# Antibody Fv changes at a helical site on a Streptomyces STAS domain-containing protein

A helix-borne phenylalanine sits at the centre of this site, within reach of all three heavy-chain loops of the starting antibody. Around it lie leucines, valines and a methionine, with arginines and an aspartate supplying charge. The target is a STAS domain-containing protein from Streptomyces, and the binder is an antibody Fv. All structures and outcomes here are model predictions, not experimental results.

Target sequence: MPDDLSPARQHHGHHRLRGMGSRLLHPFRGRLFRVESTPDRVVVHLAGEMTTRNAVRTGKALEGLLRAGHVRLEIDLSEVTYLSSDGAAMFFMALRAAPRHGARVMATHAGPQARATLEVLGLLRVLEVYEGDGPSCSSCGNE

Starting Fv: VH: QVQLVQSGAEVKKPGASVKVSCKASGYFLIILNIHWVRQAPGQGLEWMGYISAFYEKAKYNEKFKGKATMTSDTSASTAYMELSSLRSDDTAVYYCARSYVFNDSLEYWGQGTTVTVSS VL: DIVMTQSPSTLSASVGDRVTITCKASQSVSNYFAWYQQKPGKAPKLLISDASSLQSGVPSRFSGSGSGTEFTLTISSLQPDDFATYFCQQYYSYPFTFGQGTKLEIK

Modelled complex:
């Protein structure tokens, strides 16, 4: 393997998570995403098309969740109908921020189209990606 | 739509410097490394290095350390390469090309910028 | 530095011919290897990445094979648009390096 890059390995740590995250609701101007917090993780549920229009806003929301001390960030793709290369910039923003906060970032419920985009970008090498649910949190300490 | 558009041709005297730009329309720079490749007249291709918005730093071919400086402005989706202390053997076409951060093949190339160094 | 050596340096061929260009690496580059086509006055164009993956929009008459130290670009039935210079490249280790080029000329 060339030594131009070493994949970052996720840090593992525990922070008490805040209850409810924020959500932007604007039915005529963009896609909704929904944040669900539990003590051991935060889940961001995305829907619709992830493209240039919403990539940066979504990425900044993910960075904010990581700054707030969430130790496990799950990005749920189950309702994503299309993921463009520009839409995937949000994953790059999260991956760049996560080591600073000792956080683990993953994508869940990644369908075939989303996985194809992630593969072309090389993200399958560095981002945990699951076709279904991520691993149970009882195994979080096994990092 | 991916587009890499480079600044225009430059004619310089020995000892001068030149700064070439490469605008990466249609993509956010955070997902890309912008590489620079030179081609002297009638010659092959030579990799000079890249600038990475993701890693926030450049990687240089050692041959060009001190000669080339690679930077980017992510808000403008633009990468730059400055060549200093130009000599006649720096006369070449300079290409920018993009790869994804985690996949180093050079998928798309700019049109090239001809730099001519003559007295 | 990993030296990439192409053969032949110049190849004369006729439309319809099967053409093979070879590239040897001075050490293993696994499959971190690409082929580019360049026409006079134009930027290089990616044809094949990861040794054998055809870039979108490249005609299926182009194929790549090999791994490790020996790689081959094949054009199964040469067309007029294919007369160009071809470069191989490794991106296994820094600095990334290109072969010296193979000029494919009309016979």
């Amino acid at each position: 393997m060339p030594d131009d890059l070493s994949p970052a390995r996720q840090h593992h740590g525990h922070h008490r998570l805040r209850g409810m995250g924020s959500r932007l609701l604007h039915p005529f101007r963009g896609r909704l995403f929904r944040v669900e917090s539990t003590p051991d993780r935060v889940v961001v549920h995305l829907a619709g098309e992830m493209t240039t229009r919403n990539a940066v806003r979504t990425g900044k929301a993910l960075e904010g969740l990581l700054r707030a001390g969430h130790v496990r960030l799950e990005i749920d793709l189950s309702e994503v109908t299309y993921l463009s290369s520009d839409g995937a910039a949000m994953f790059f923003m999260a991956l760049r921020a996560a080591p600073r906060h000792g956080a683990r970032v993953m994508a869940t419920h990644a369908g075939p189209q989303a996985r194809a985009t992630l593969e072309v970008l090389g993200l399958l090498r560095v981002l945990e990606v699951y076709e279904g649910d991520g691993p149970s949190c009882s195994s979080c300490g096994n990092e | 739509q991916v587009q890499l558009v480079q600044s225009g041709a430059e004619v310089k005297k020995p000892g001068a410097s030149v700064k070439v730009s490469c605008k990466a329309s249609g993509y956010f720079l955070i997902i890309l490394n912008i590489h620079w490749v030179r081609q002297a007249p009638g010659q092959g291709l030579e990799w000079m290095g890249y600038i990475s918005a993701f890693y926030e730093k450049a990687k240089y071919n050692e041959k060009f350390k001190g000669k080339a400086t690679m930077t980017s402005d992510t808000s403008a989706s633009t990468a730059y390469m400055e060549l200093s202390s130009l000599r006649s053997d720096d006369t070449a076409v300079y290409y920018c090309a993009r790869s994804y951060v985690f996949n180093d093949s050079l998928e798309y190339w700019g049109q090239g910028t001809t730099v001519t160094v003559s007295s | 530095d990993i030296v990439m050596t192409q053969s032949p340096s110049t190849l004369s061929a006729s439309v319809g011919d099967r053409v093979t260009i070879t590239c040897k690496a001075s050490q293993s580059v696994s499959n971190y290897f690409a082929w580019y086509q360049q026409k006079p006055g134009k930027a290089p164009k990616l044809l094949i990445s990861d040794a054998s993956s055809l870039q979108s929009g490249v005609p299926s008459r182009f194929s790549g094979s090999g791994s490790g130290t020996e790689f081959t670009l094949t054009i199964s039935s040469l067309q007029p648009d294919d007369f160009a210079t071809y470069f191989c490249q490794q991106y296994y280790s820094y600095p990334f390096t290109f072969g010296q080029g193979t000029k494919l000329e009309i016979k």

HC and LC mark the binder's heavy and light chains, and residues with neither prefix belong to the target. Numbering runs sequentially along each chain and follows no antibody scheme. Each mutant is made from, and compared with, the parent sequence, meaning the best design so far.

Mutant 1. HC Phe54Tyr/Phe102Met brings a large predicted loss in complex formation. In the parent sequence, HC Phe54 in CDR-H2 lies against Phe92, Leu95 and Arg96. HC Phe102 in CDR-H3 meets Phe92, Gly122, Leu123 and Val126, and its backbone hydrogen-bonds to Arg125. The mutant cannot be placed reliably on the target, so its contacts are unknown. An added hydroxyl may be costly to bury, and a flexible methionine may cover this hydrophobic surface less well than a flat ring, but the effects cannot be separated.

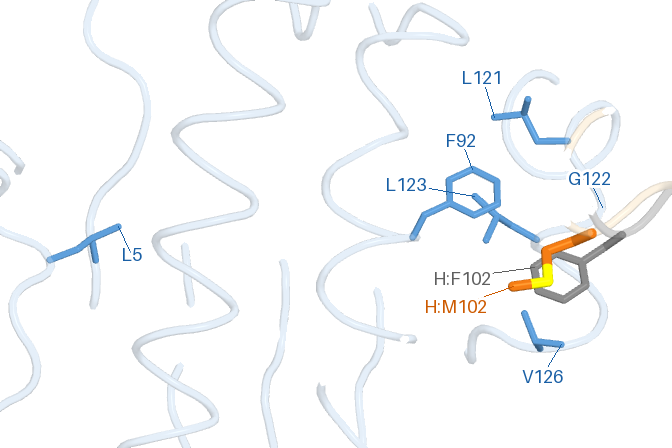
HC Phe102Met, with the old side chain in gray, the new one in orange, and target residues including Phe92, Leu123 and Val126 in blue. These views use one predicted model apiece and draw its polar contacts as dashes; the text goes by what most predictions agree on, which may be fewer bonds.

Mutant 2. The expected effect of HC Tyr55Asn/LC Tyr92Asn is much weaker binding. HC Tyr55 in CDR-H2 rests on Leu5, near the target's N-terminus, while LC Tyr92 in CDR-L3 has no lasting contact. No dependable complex emerges with the two asparagines. Replacing large rings with small amides could remove the Leu5 contact or unsettle the loops, although the parent's sparse contacts here hardly explain so large a loss.

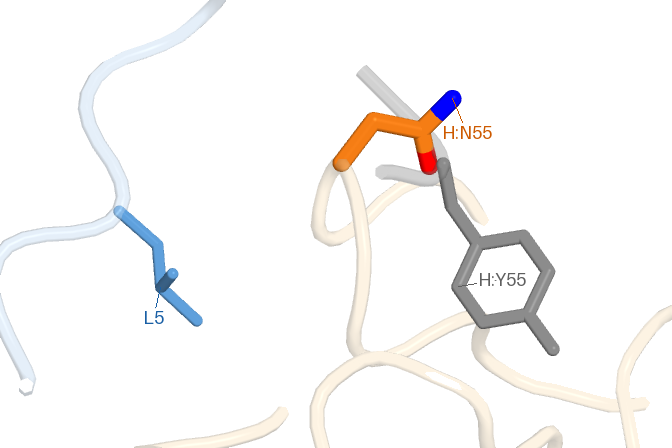
HC Tyr55Asn, shown with target Leu5.

Mutant 3. Between the parent sequence and HC Phe54Val/LC Tyr92Val, the better predicted binder is the parent, by far. The mutant's position on the target is uncertain. Of the two original residues, only HC Phe54 steadily touches the target, and a short, branched valine probably cannot span Phe92, Leu95 and Arg96 as the ring does. This pair alone does not establish which change is responsible.

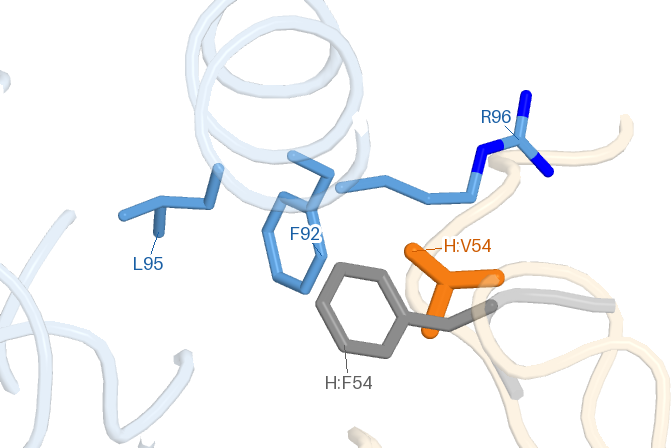
HC Phe54Val, laid onto the parent's pose, with target Phe92, Leu95 and Arg96.

Mutant 4. The HC Phe54Gln/Phe102Tyr changes sharply decrease the Fv's predicted affinity. Both phenylalanines normally lean on Phe92, and no trustworthy binding geometry is found without them. Glutamine puts a polar amide where a ring met Leu95, while tyrosine adds a hydroxyl to the ring beside Leu123 and Val126. As in mutant 1, the inference is that at least one of these positions needs the shape and nonpolar surface of phenylalanine.

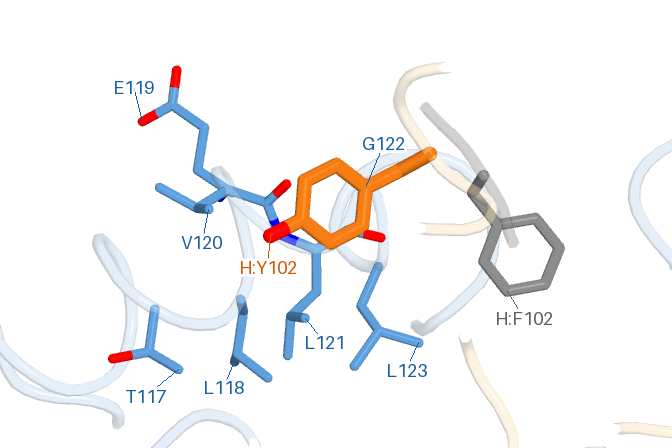
HC Phe102Tyr, laid onto the parent's pose, with the target stretch from Thr117 to Leu123.

Mutant 5. HC Tyr100Phe makes essentially no difference to modelled complex formation. This CDR-H3 residue sits against Val120 and Leu121 with or without its hydroxyl, which suggests that the ring supplies what these aliphatic side chains need. The change is not carried forward.

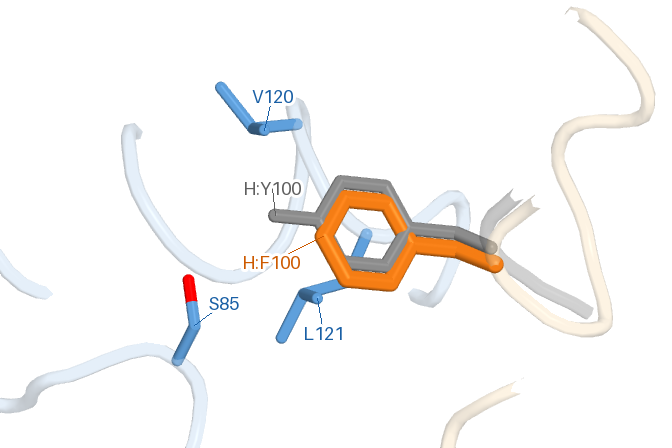
HC Tyr100Phe, shown with target Ser85, Val120 and Leu121.

Mutant 6. With HC Phe28Tyr/LC Tyr94His, binding is expected to be about as strong as before. HC Phe28 in CDR-H1 touches Thr52, Val56, Asp86 and Ala89, with a backbone hydrogen bond to Asp86. In the mutant the pose shifts, the tyrosine meets Val56 and Met93, and HC Tyr100 loses Val120. LC position 94 in CDR-L3 makes no steady contact in either form. This part of the site seems to accept more than one arrangement, and the parent sequence stays.

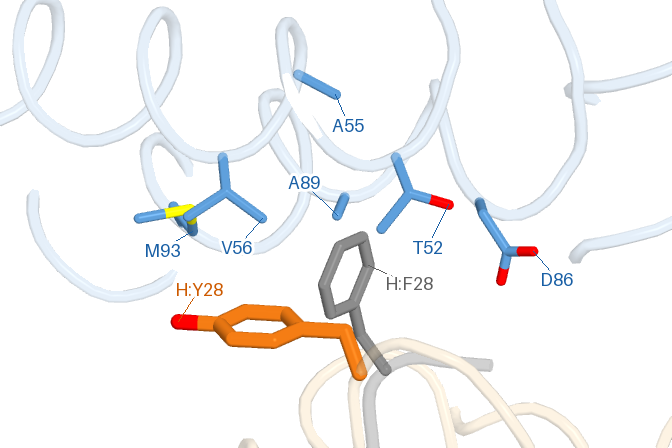
HC Phe28Tyr, shown with target Thr52, Val56, Asp86, Ala89 and Met93.

Mutant 7. Of the parent sequence and HC Glu56Tyr, the parent is the better predicted binder. HC Glu56 in CDR-H2 forms salt bridges with Arg96 and Arg100. Tyrosine still hydrogen-bonds to Arg96 and lies against it, but carries no charge and does not engage Arg100. The loss suggests that a neutral contact is an incomplete substitute for a carboxylate beside these arginines.

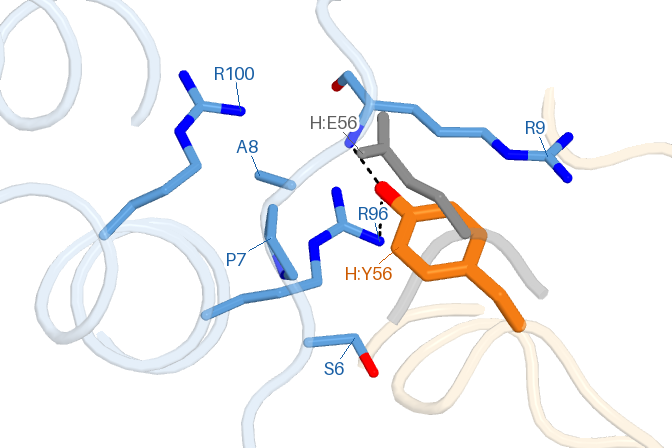
HC Glu56Tyr, shown with target Arg96, Arg100 and the stretch from Ser6 to Arg9.

Mutant 8. The LC Tyr92Asp/Phe96Arg changes leave computed affinity about where it was. Neither CDR-L3 position holds a stable contact with the target before or after, although the pose moves. Their lack of a direct role may be why two aromatic residues can give way to charged ones with little net effect. Neither change is kept.

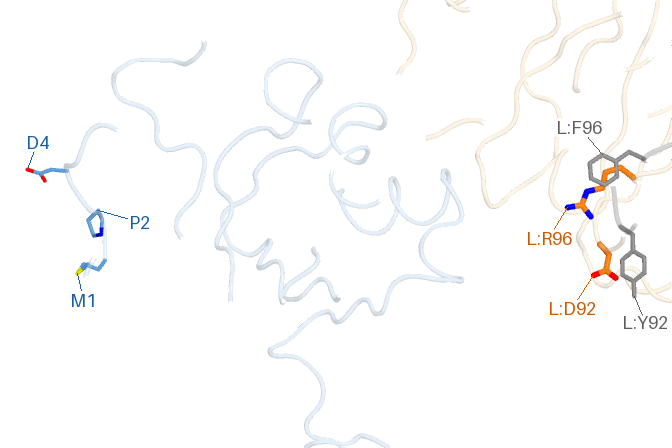
LC Tyr92Asp/Phe96Arg, shown with target Met1, Pro2 and Asp4.

Mutant 9. For HC Tyr27Phe/Phe102Thr, the predicted consequence is a large loss in complex formation. HC Tyr27 in CDR-H1 touches Ser85 in the parent sequence, and phenylalanine keeps its ring. Threonine is the more drastic change, leaving a small polar side chain where HC Phe102 bridged Phe92, Leu123 and Val126. That makes it the likelier cause, but it is not tested alone, and the mutant yields no reliable structure to inspect.

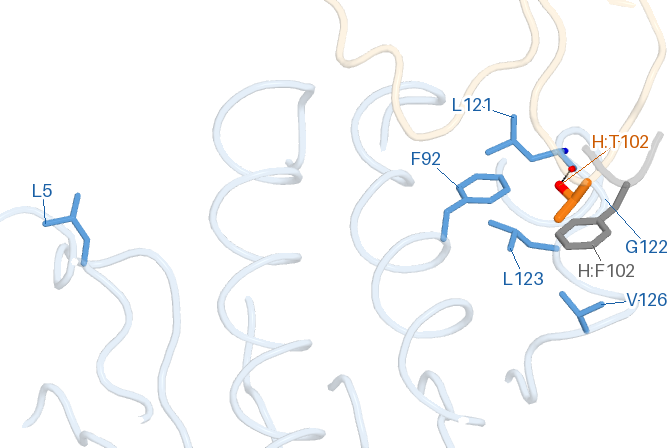
HC Phe102Thr, shown with target Phe92, Leu121, Gly122, Leu123 and Val126.

Mutant 10. The expected effect of LC Tyr92Val alone is stronger binding. Neither tyrosine nor valine makes a persistent contact with the target, so the contacts do not explain the gain. The result does clarify mutant 3, which contains the same valine and whose loss now points to HC Phe54Val. LC Tyr92Val enters the parent sequence.

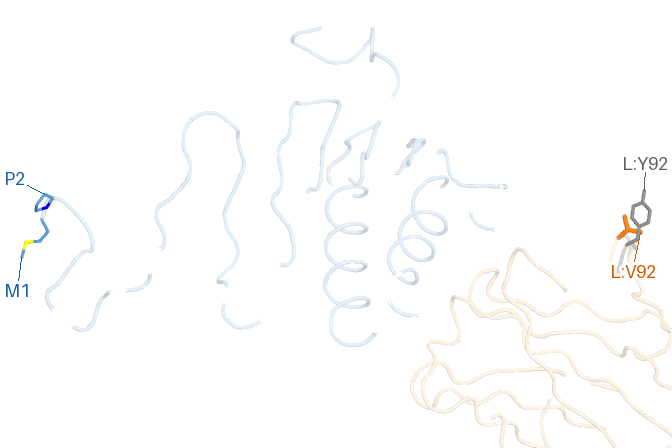
LC Tyr92Val, shown with target Met1 and Pro2.

Mutant 11. Between HC Ile30Pro/Asn103Glu and the parent sequence, the prediction strongly favors the parent as a binder. HC Ile30 in CDR-H1 nestles against Phe92, Met93 and Arg96, whereas HC Asn103 in CDR-H3 only grazes Val120, Leu121 and Arg125. The mutant has no well-defined placement. Proline could cost hydrophobic contact and distort CDR-H1, and glutamate brings a charge near nonpolar residues, so either change may contribute.

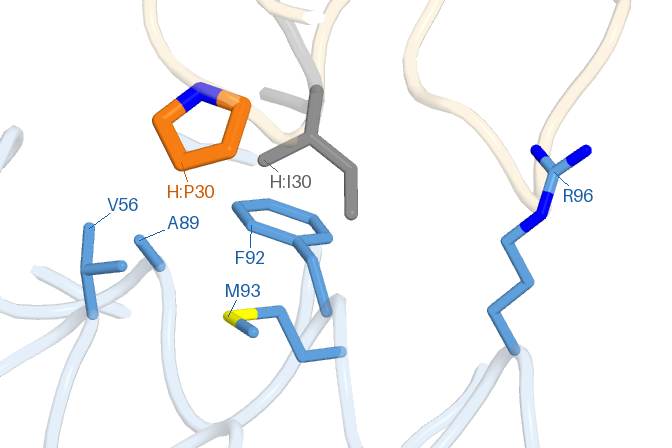
HC Ile30Pro, shown with target Ala89, Phe92, Met93 and Arg96.

Mutant 12. The HC Tyr100Leu/Val101Trp changes greatly decrease predicted affinity. In the parent sequence, HC Tyr100 covers Val120 and Leu121, and HC Val101 abuts Phe92. Both replacements are hydrophobic, yet the model finds no convincing complex, which suggests that shape matters too. Tryptophan may be too bulky beside Phe92, or leucine may fit poorly where either aromatic ring served in mutant 5.

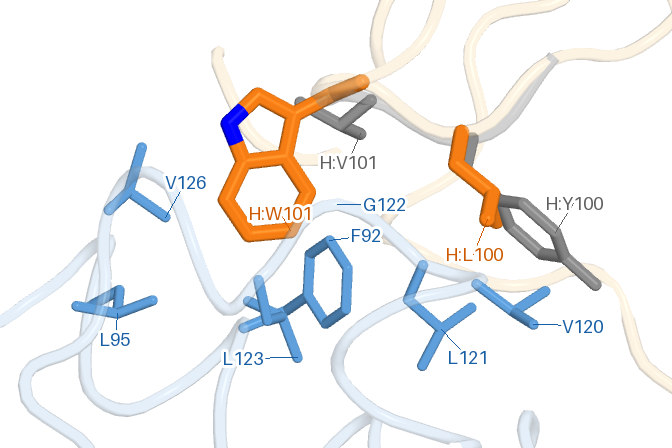
HC Tyr100Leu/Val101Trp, laid onto the parent's pose, with target Phe92, Leu95, Val120 and Leu121.

Mutant 13. HC Phe28His/Ser105Arg brings a predicted gain in complex formation. In the current parent, HC Phe28 touches Thr52, Ala55, Val56, Asp86 and Ala89; histidine retains only Val56 and Ala89. In CDR-H3, HC Ser105 has no steady contact, and arginine merely brushes Val120. The pose shifts, however, and HC Asn103 gains a hydrogen bond to the Val120 backbone. The benefit may come from this reseating, though neither change can be credited separately. Both are carried forward.

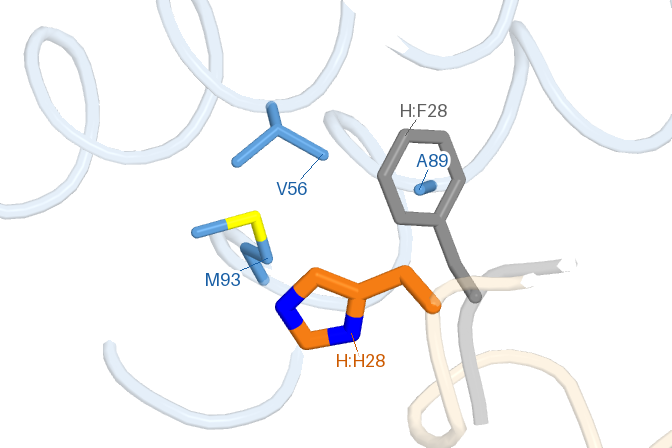
HC Phe28His, with the earlier binder laid onto the new pose, beside target Val56, Ala89 and Met93.

Mutant 14. With HC His28Leu/Asp104Pro, binding is expected to get stronger. Leucine keeps the Val56 contact, trades Ala89 for Asp86 and restores the backbone hydrogen bond to Asp86, while HC Tyr27 loses its own contact with that aspartate. HC position 104 holds no stable contact as either residue. Leucine plausibly suits nonpolar Val56, and proline may stiffen CDR-H3, but their contributions are not separated. Both changes are kept.

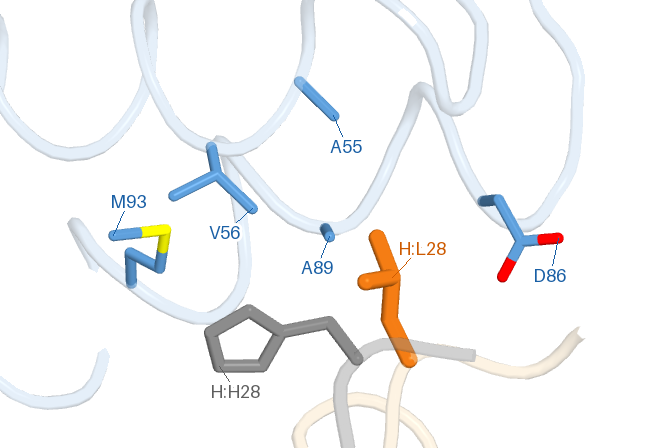
HC His28Leu, shown with target Ala55, Val56, Asp86, Ala89 and Met93.

Mutant 14 is the best design overall and is predicted to bind far better than the starting Fv. It carries HC Phe28Leu/Asp104Pro/Ser105Arg and LC Tyr92Val.

Final Fv: VH: QVQLVQSGAEVKKPGASVKVSCKASGYLLIILNIHWVRQAPGQGLEWMGYISAFYEKAKYNEKFKGKATMTSDTSASTAYMELSSLRSDDTAVYYCARSYVFNPRLEYWGQGTTVTVSS VL: DIVMTQSPSTLSASVGDRVTITCKASQSVSNYFAWYQQKPGKAPKLLISDASSLQSGVPSRFSGSGSGTEFTLTISSLQPDDFATYFCQQYVSYPFTFGQGTKLEIK

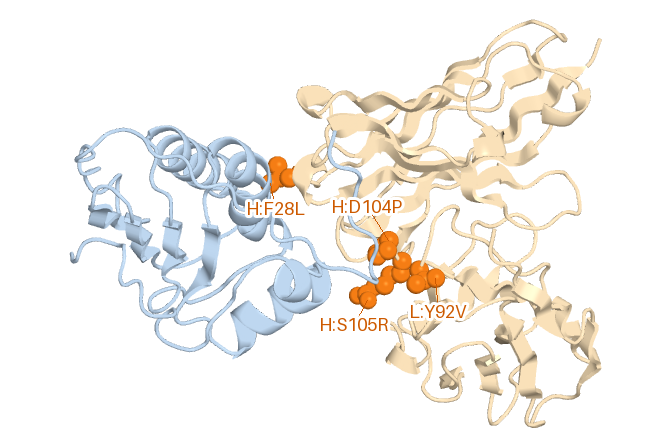
The whole final complex, with the target in pale blue, the binder in pale orange and the side chains that differ from the start as orange spheres.

The predictions favor a binder that surrounds Phe92 with closely fitted nonpolar side chains: HC Ile30, HC Ile31, HC Phe54, HC Val101 and HC Phe102. They accept either tyrosine or phenylalanine at HC 100, over Val120 and Leu121, and prefer glutamate to tyrosine at HC 56, beside Arg96. Hydrogen bonds complete the modelled interface, from the backbones of HC Leu28 and HC Ala53 to Asp86 and Arg96 respectively, and from HC Asn103 to the Val120 backbone.

The room for change appears to lie at HC 28, where several side chains can meet Val56, and at positions with little direct contact, such as HC 104, HC 105 and LC 92. The predictions argue against removing the charge at HC 56 and against putting smaller, more polar or much bulkier residues, or proline, around Phe92. Every mutant that replaces HC Phe54 or HC Phe102 fares far worse, although each also carries a second change, so the safest reading is to keep both rings.